The starting design is an antibody Fv, a heavy-chain and a light-chain variable domain, set against a glutaredoxin family protein from Actinomycetota. It has no well-defined resting place on that target. All structures and binding outcomes here are computed, and none is measured.

Target sequence: MDVVDDVVDTREPEIVMYGADWCGDCLRAKSFLNERDIAFAYVDLVAHPEFMAAVMDRNQGARRIPVIVFPDGSHLTEPSNIDLAAKLDEMADAPGSP

Starting design: VH: EVQLQQSGADLVKPGASVKLSCTASGFIFTDYAMHWVKQRPEQGLEWIGRINPSNGNTKYDPKFQGKATITTDTSSNTAYLQLSSLTSEDTAVYYCASHPLLSNRGFPYWGQGTSVTVSS VL: DIQMTQSPASLSASVGETVTITCRASGNIGRSLAWYQQKQGKSPQLLVYSASKLADGVPSRFSGSGSGTQYSLKINSLQPEDFGSYYCQHTLTLPYTFGGGTKLEIK

Folding the sequences together gives this model.
């Protein structure tokens, strides 16, 4: 067995949203993605509070939601629909985009 | 080369239905959204709706609810627009248009248009 | 729903002139705006996306600008092939509505 680790292509997971159902901005962001039929994994922070640390790490300790992580490894915190649309445009320019 | 090839012109009677087709080539059909756009004679462009071919999800402008039905056949890379209960207001050129699902770049790809004439 | 108001509805200009077409959105669309050219009897063709980015193959005499609710398409040094109709469209949220169009006639 070959024990040498390849440099694994760090294919980013699909879009991941950390949020909560009580959060109006989270519901709006979900609606934006669903309207465009963009697949994403939803991490419910009420059900999975252990992921709140990951949210806070991205927000310099703040508990700001939603946090949306994109396939290129970048994230947006509390994005508006305008921010989300701009991110999609930015991603279309990146290597490996469809 | 990306192409959207639409079906030929239709002359139809009031009250009938028509089903228009748009066959895609040069891209992975299920990675792209497919839209339909109406243009009446000497009029502007009206967005009808769109479909995601990978799951069949559709969205429509409220003005076209009940008038238009958008479907796809992924085995033939074809999207369809069915127009029901035709009236003279439905006389128009109908375009299909497409873009990658993960984009915000408008519609870079258009079919050639299909003329539908509803005779009185 | 966001409505797009486009002006002027028609415009006549001479070859070599510079023209500007404007589009106003009923709500803030950021820069989620596209411009299309449609020549007589042809399909629309994408000119500008994201308010200011030129689509592939579009001559540099075309330029888009604007943000928020106000947008413009400028055509420098008009050429005979530029006559036709021009449409704006927002792409922020469904429905992706079009402006009413501008018919550009070359004098």
């Amino acid at each position: 067995m070959d024990v040498v680790d390849d440099v694994v292509d760090t294919r980013e997971p699909e879009i991941v949203m950390y949020g909560a159902d009580w959060c109006g901005d989270c519901l709006r962001a979900k609606s934006f993605l669903n309207e465009r039929d963009i697949a994403f994994a939803y991490v419910d922070l009420v059900a999975h509070p252990e992921f709140m640390a990951a949210v806070m790490d991205r927000n310099q300790g703040a508990r700001r939601i939603p946090v949306i992580v994109f396939p290129d490894g970048s994230h947006l915190t509390e994005p508006s629909n305008i921010d989300l649309a701009a991110k999609l445009d930015e991603m279309a320019d990146a290597p490996g985009s469809p | 080369e990306v192409q959207l090839q639409q079906s030929g012109a239709d002359l139809v009677k009031p009250g009938a239905s028509v089903k228009l087709s748009c066959t895609a080539s040069g891209f992975i059909f299920t990675d792209y959204a497919m839209h339909w756009v109406k243009q009446r004679p000497e009029q502007g462009l009206e967005w009808i709706g769109r479909i995601n071919p990978s799951n069949g999800n559709t969205k429509y402008d409220p003005k076209f609810q009940g008038k238009a039905t958008i479907t796809t056949d992924t085995s033939s890379n074809t999207a369809y627009l069915q127009l029901s209960s035709l009236t003279s207001e439905d006389t128009a050129v109908y375009y299909c248009a497409s873009h990658p699902l993960l984009s915000n770049r408008g519609f870079p790809y258009w079919g050639q248009g299909t003329s539908v004439t509803v005779s009185s | 729903d966001i409505q797009m108001t486009q002006s002027p509805a028609s415009l006549s200009a001479s070859v070599g002139e510079t023209v500007t077409i404007t589009c106003r959105a009923s709500g803030n669309i950021g820069r989620s705006l596209a411009w299309y050219q449609q020549k007589q009897g042809k399909s629309p063709q994408l000119l500008v996306y994201s308010a200011s980015k030129l689509a592939d193959g579009v001559p540099s005499r075309f330029s888009g600008s604007g943000s928020g609710t106000q947008y413009s398409l400028k055509i420098n040094s008009l050429q005979p092939e530029d006559f036709g109709s021009y449409y704006c469209q927002h792409t922020l949220t469904l429905p992706y509505t079009f402006g009413g169009g501008t018919k550009l006639e070359i004098k």

Numbering runs sequentially along each chain, without an antibody scheme. Each substitution is made on the working design, the best so far, and compared with it.

Heavy-chain Asn57→Tyr in CDR-H2, together with light-chain Ser32→Met in CDR-L1, ranks worse. Both put a larger, more hydrophobic side chain in place of a small polar one, but the placement stays uncertain and neither can be blamed alone.

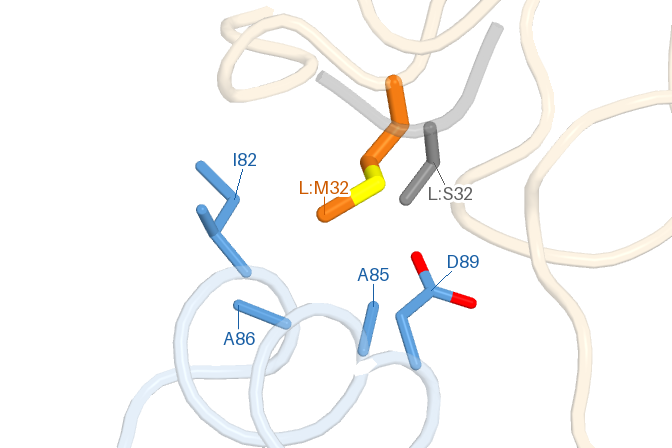
Light-chain Ser32→Met near target Ile82, Ala85 and Asp89, with the old side chain gray, the new one orange and target residues blue. Only one of the repeated predictions is pictured each time, with dashes for its possible hydrogen bonds; the text follows the consensus of the predictions, so the two can differ.

Light-chain Lys53→Arg in CDR-L2 and Leu92→Ala in CDR-L3 also rank worse as a pair. The first keeps a positive charge and the second trims a hydrophobic side chain. There are no dependable contacts to separate their effects.

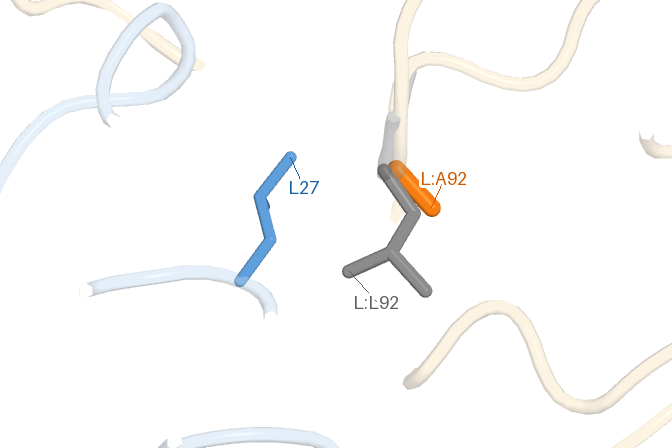
Light-chain Leu92→Ala with target Leu27, the old binder overlaid on the new pose.

With light-chain Leu92→Ile alone, the design is predicted to bind more weakly. Isoleucine keeps the size of leucine but branches closer to the backbone, so shape may matter here, although the antibody still has no settled position.

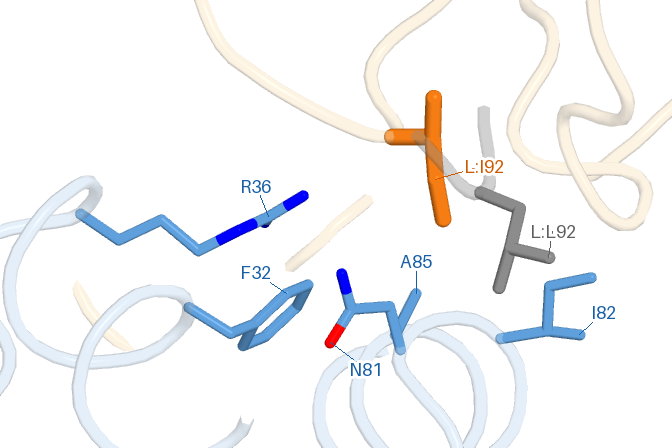
Light-chain Leu92→Ile among target Phe32, Arg36, Asn81 and Ile82.

Light-chain Gly30→Ser, in CDR-L1, ranks worse. It adds a small hydroxyl-bearing side chain, and no reliable interface emerges to explain the result.

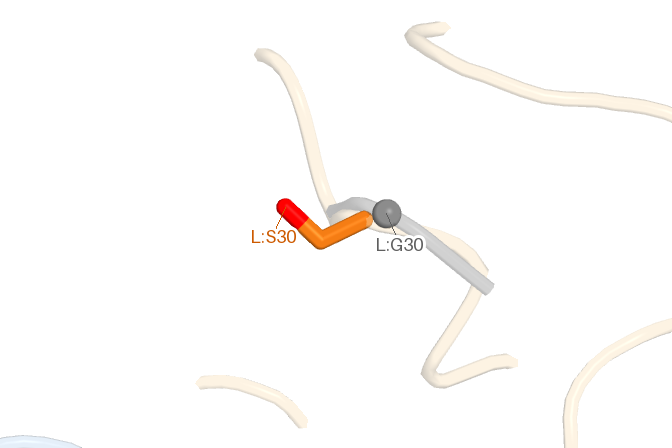
Light-chain Gly30→Ser, the old binder overlaid on the new pose, with no target residue near enough to draw.

Light-chain Gly30→Tyr ranks worse too, with the placement still unresolved. Since both a small and a large replacement lose, the loop may benefit from the backbone freedom of glycine.

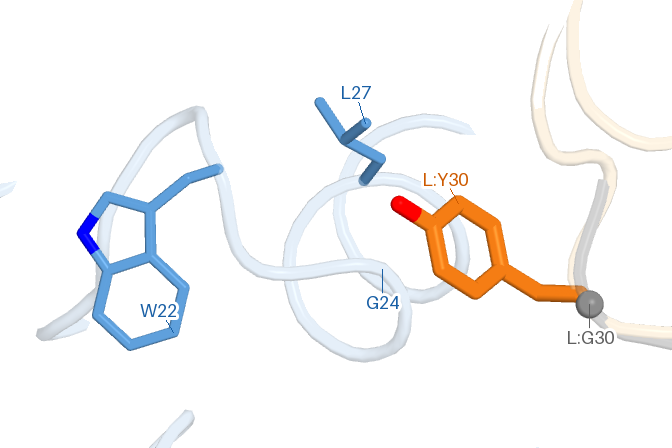
Light-chain Gly30→Tyr with target Trp22, Gly24 and Leu27, the old binder overlaid on the new pose.

Combining light-chain Asn28→Arg in CDR-L1 with Leu94→Asn in CDR-L3 gives weaker predicted binding. One adds a charge and the other makes a hydrophobic position polar, but no trustworthy pose shows why this hurts. The starting sequence remains the working design.

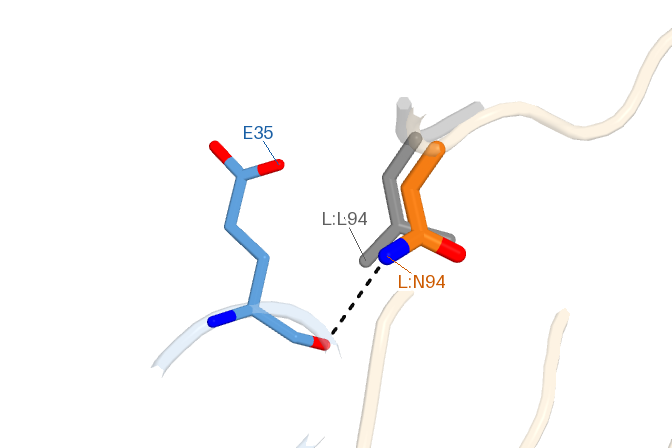
Light-chain Leu94→Asn beside target Glu35.

Heavy-chain Asn104→Gln in CDR-H3, with light-chain Leu94→Pro, ranks better, and the antibody now takes up a defined position. Heavy-chain Gln104 lies against target Arg36, and light-chain Pro94 against the neighbouring Glu35 in the same helix. Glutamine reaches further than asparagine, and proline may steady CDR-L3, but the gain cannot be assigned to either one. Both enter the working design.

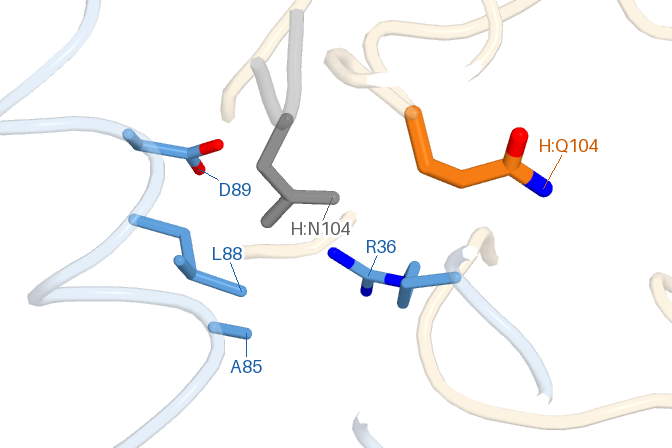
Heavy-chain Asn104→Gln with target Arg36, Ala85, Leu88 and Asp89.

Light-chain Thr93→Ile, in CDR-L3, ranks far worse. The threonine rests against target Phe32, and with isoleucine the defined pose is lost. A more hydrophobic residue might seem a good match for an aromatic ring, but the site may need the smaller size of threonine or its hydroxyl.

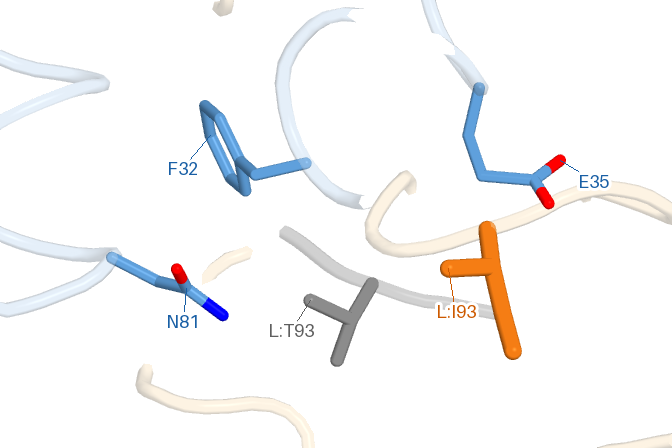
Light-chain Thr93→Ile with target Phe32, Glu35 and Asn81.

A design with heavy-chain Arg50→Ser in CDR-H2 and light-chain Ser32→Pro is predicted to bind far more weakly. Heavy-chain Arg50 hydrogen-bonds to the backbone of target Glu35, while light-chain Ser32 only grazes target Arg36 and Ala85. After the substitutions the placement is uncertain again. Serine probably cannot span the distance that arginine does, and proline may distort CDR-L1; either could be responsible.

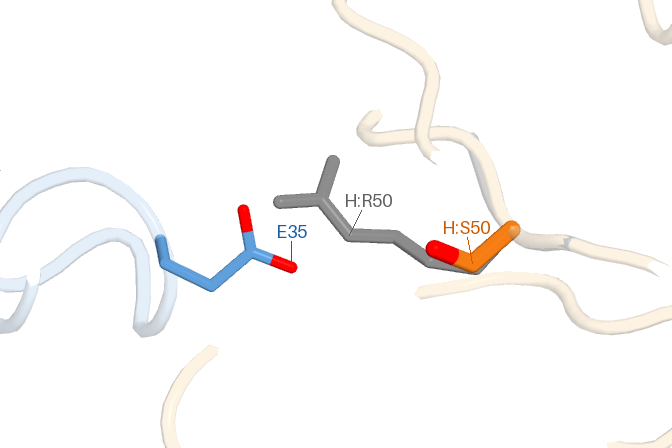
Heavy-chain Arg50→Ser with target Glu35, the variant overlaid on the earlier pose.

Light-chain Ile29→Lys, in CDR-L1, ranks far worse and leaves no settled pose. The isoleucine makes only slight contact with target Ile82, too little to explain the loss. In antibodies this residue commonly points inward and anchors the loop, a role that a charged side chain would fill poorly.

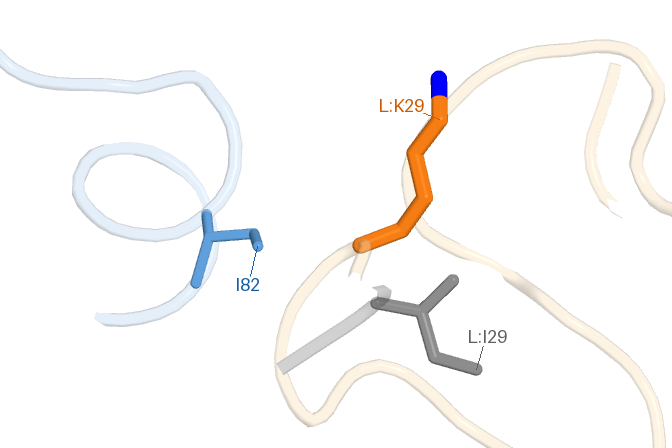
Light-chain Ile29→Lys with target Ile82, the variant overlaid on the earlier pose.

Predicted binding is also far weaker with light-chain Leu92→Asp. The leucine sits against target Asn81 and Ile82, and its backbone hydrogen-bonds to target Arg36. With aspartate there is no reliable placement, despite that positive charge nearby. Together with the earlier isoleucine result, this suggests that the position favors both the nonpolar surface and the shape of leucine.

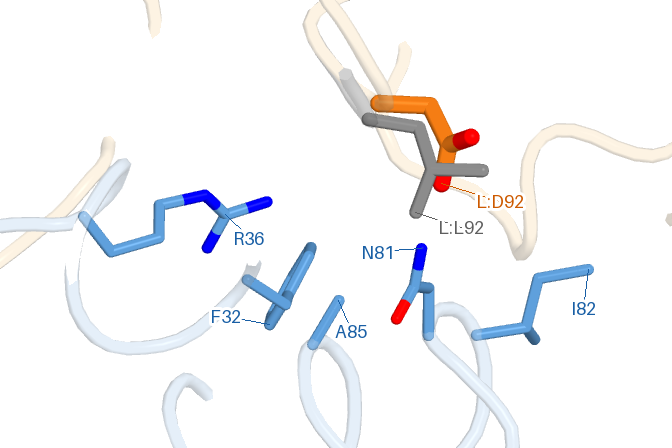
Light-chain Leu92→Asp with target Arg36, Asn81 and Ile82, the variant overlaid on the earlier pose.

Heavy-chain Ser103→Arg, in CDR-H3, ranks far better. Serine has no lasting contact with the target, whereas arginine hydrogen-bonds to the backbone of target Ala92, in a helix, and Pro98, in the C-terminal tail. Its length and hydrogen-bond donors probably let it reach carbonyls that serine cannot. Arg103 joins the working design.

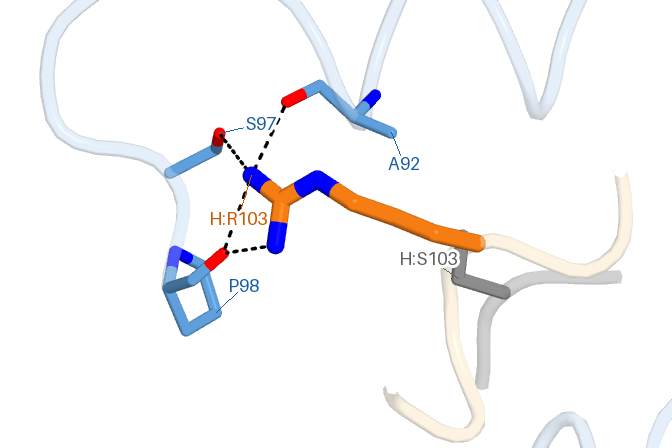
Heavy-chain Ser103→Arg with target Ala92, Ser97 and Pro98.

With light-chain Ile29→Glu the design ranks worse. Glutamate brushes target Ile82 just as isoleucine does, and the losses appear elsewhere: light-chain Leu92 leaves target Asn81, and heavy-chain Arg103 loses its hydrogen bond to target Ala92. Both charges have now fared badly here, which fits a hydrophobic residue supporting the loops.

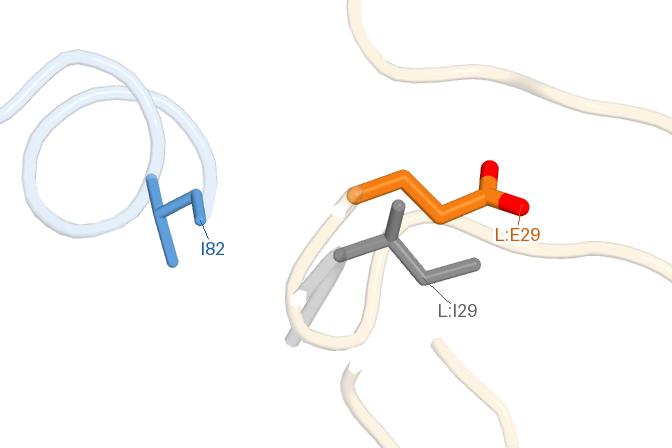
Light-chain Ile29→Glu beside target Ile82.

Heavy-chain Leu101→Lys, in CDR-H3, is predicted to bind more tightly and is kept in the working design. Leucine only skims target Arg36 and Asp37. Lysine lies along Asp37 and forms a salt bridge with it, which plausibly suits this acidic loop residue better.

The surrounding bonds rearrange as well. Heavy-chain Arg50 gives up its salt bridge to target Asp37 and its hydrogen bond to the backbone of target Glu35. Heavy-chain Asn52 switches from hydrogen-bonding Asp37 to that backbone, heavy-chain Ser54 gains a hydrogen bond to Asp37, and light-chain Tyr96 gains one to Glu35.

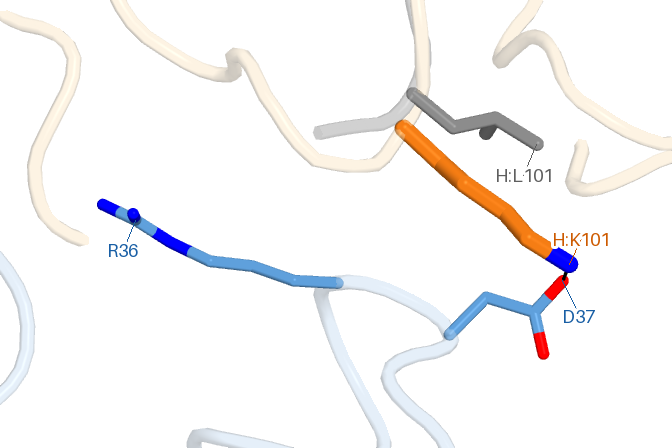
Heavy-chain Leu101→Lys with target Arg36 and Asp37.

Light-chain Tyr49→Asn, in the framework just before CDR-L2, ranks worse. Tyrosine makes marginal contact with target Asp93, and asparagine makes none that persists. Heavy-chain Arg103 gains contact with target Pro98, but heavy-chain Gln104 comes away from target Arg36 and heavy-chain Arg105 loses its salt bridge to Asp93. The aromatic ring may therefore matter mainly as a support for CDR-H3.

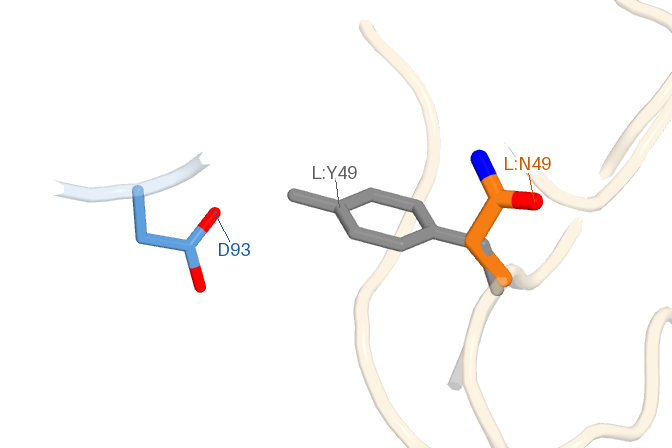
Light-chain Tyr49→Asn beside target Asp93.

Heavy-chain Lys101→Ile ranks far worse. The salt bridge disappears, and isoleucine only skims target Arg36 and Asp37, as leucine does. The neighbouring bonds revert too: heavy-chain Arg50 and Asn52 return to their earlier partners, and the hydrogen bonds from heavy-chain Ser54 and light-chain Tyr96 are lost. The same pattern with both hydrophobic residues suggests that lysine's charge and reach organize this patch.

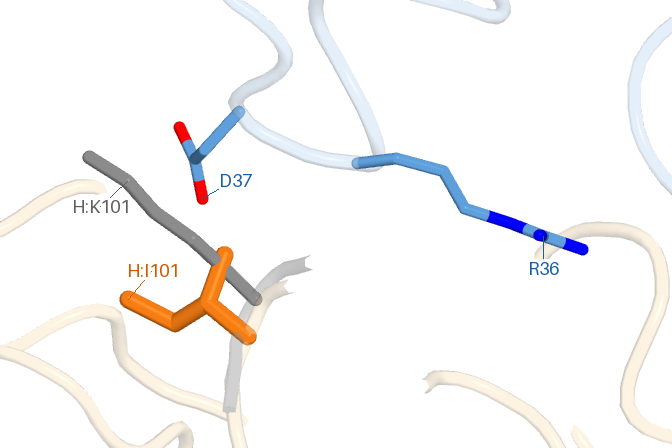
Heavy-chain Lys101→Ile with target Arg36 and Asp37.

Light-chain Ser50→Val, in CDR-L2, ranks about the same. Serine hydrogen-bonds to target Asp89, while valine simply rests against it. The added surface contact may offset the lost bond, and the working design keeps serine.

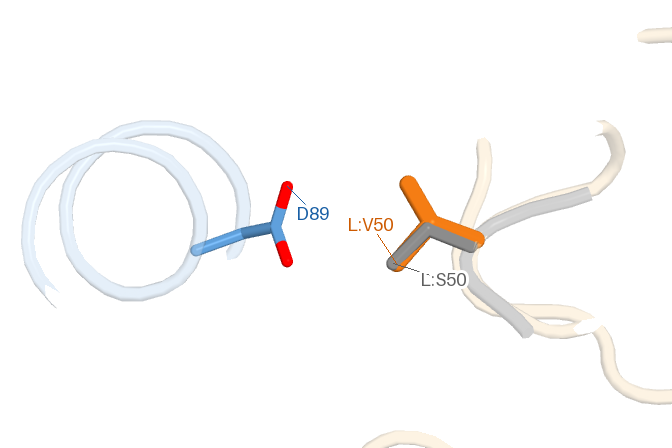
Light-chain Ser50→Val beside target Asp89.

Heavy-chain Arg103→Val is predicted to bind more weakly. Valine keeps the contact that arginine has with target Ala92, and heavy-chain Leu102 gains one with target Ile38, but the hydrogen bonds to the backbone of target Ala92 and Pro98 are gone. As with serine, a short side chain seems unable to replace a long donor here.

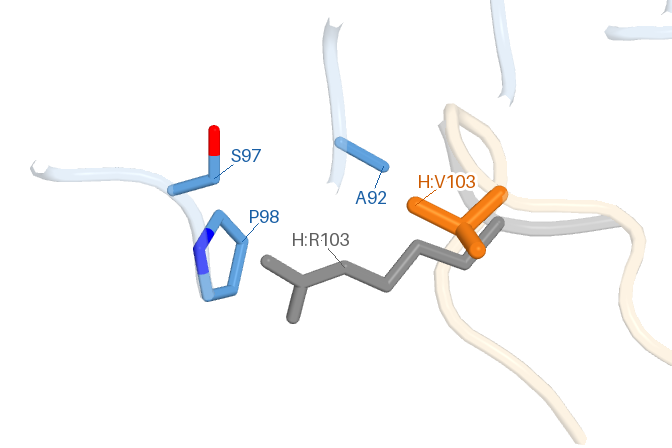
Heavy-chain Arg103→Val with target Ala92, Ser97 and Pro98.

The best design overall carries heavy-chain Leu101→Lys, Ser103→Arg and Asn104→Gln, along with light-chain Leu94→Pro. It ranks far better than the starting design and has a well-defined predicted interface.

Final design: VH: EVQLQQSGADLVKPGASVKLSCTASGFIFTDYAMHWVKQRPEQGLEWIGRINPSNGNTKYDPKFQGKATITTDTSSNTAYLQLSSLTSEDTAVYYCASHPKLRQRGFPYWGQGTSVTVSS VL: DIQMTQSPASLSASVGETVTITCRASGNIGRSLAWYQQKQGKSPQLLVYSASKLADGVPSRFSGSGSGTQYSLKINSLQPEDFGSYYCQHTLTPPYTFGGGTKLEIK

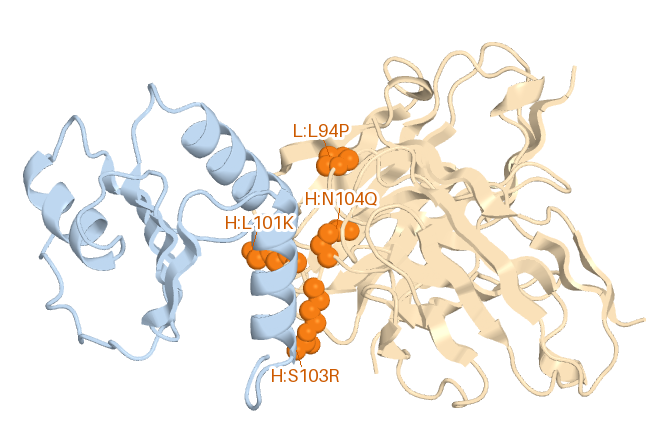
The final complex, target in pale blue and binder in pale orange, with side chains that differ from the start as orange spheres.

On this target, the predictions favor long, positively charged side chains facing two acidic patches. At the first, heavy-chain Lys101 pairs with target Asp37 and heavy-chain Arg50 with target Glu35, supported by hydrogen bonds from heavy-chain Asn52 and Ser54 and light-chain Tyr96. At the second, heavy-chain Arg105 pairs with target Asp89 and Asp93, and light-chain Lys53 with Asp93, while heavy-chain Arg103 reaches the backbone of target Ala92 and Pro98. Light-chain position 50, beside Asp89, accepts either serine or valine.

Between these patches, the predictions favor a close fit from CDR-L3. Light-chain Leu92 lies against target Asn81 and Ile82, Thr93 against target Phe32, and Pro94 against target Glu35. The backbones of light-chain Thr91 and Leu92 hydrogen-bond to target Arg36, which heavy-chain Gln104 also touches. Gln104 and Pro94 are supported only as a pair.

The modelled results argue against leucine or isoleucine at heavy-chain 101 and short side chains at heavy-chain 103. In the light chain, they argue against a charge at 29, aspartate or isoleucine at 92, and isoleucine at 93. They also favor keeping light-chain Ile29 and Tyr49, which make little contact with the target but appear to hold the binding loops in place, and, more tentatively, light-chain Gly30.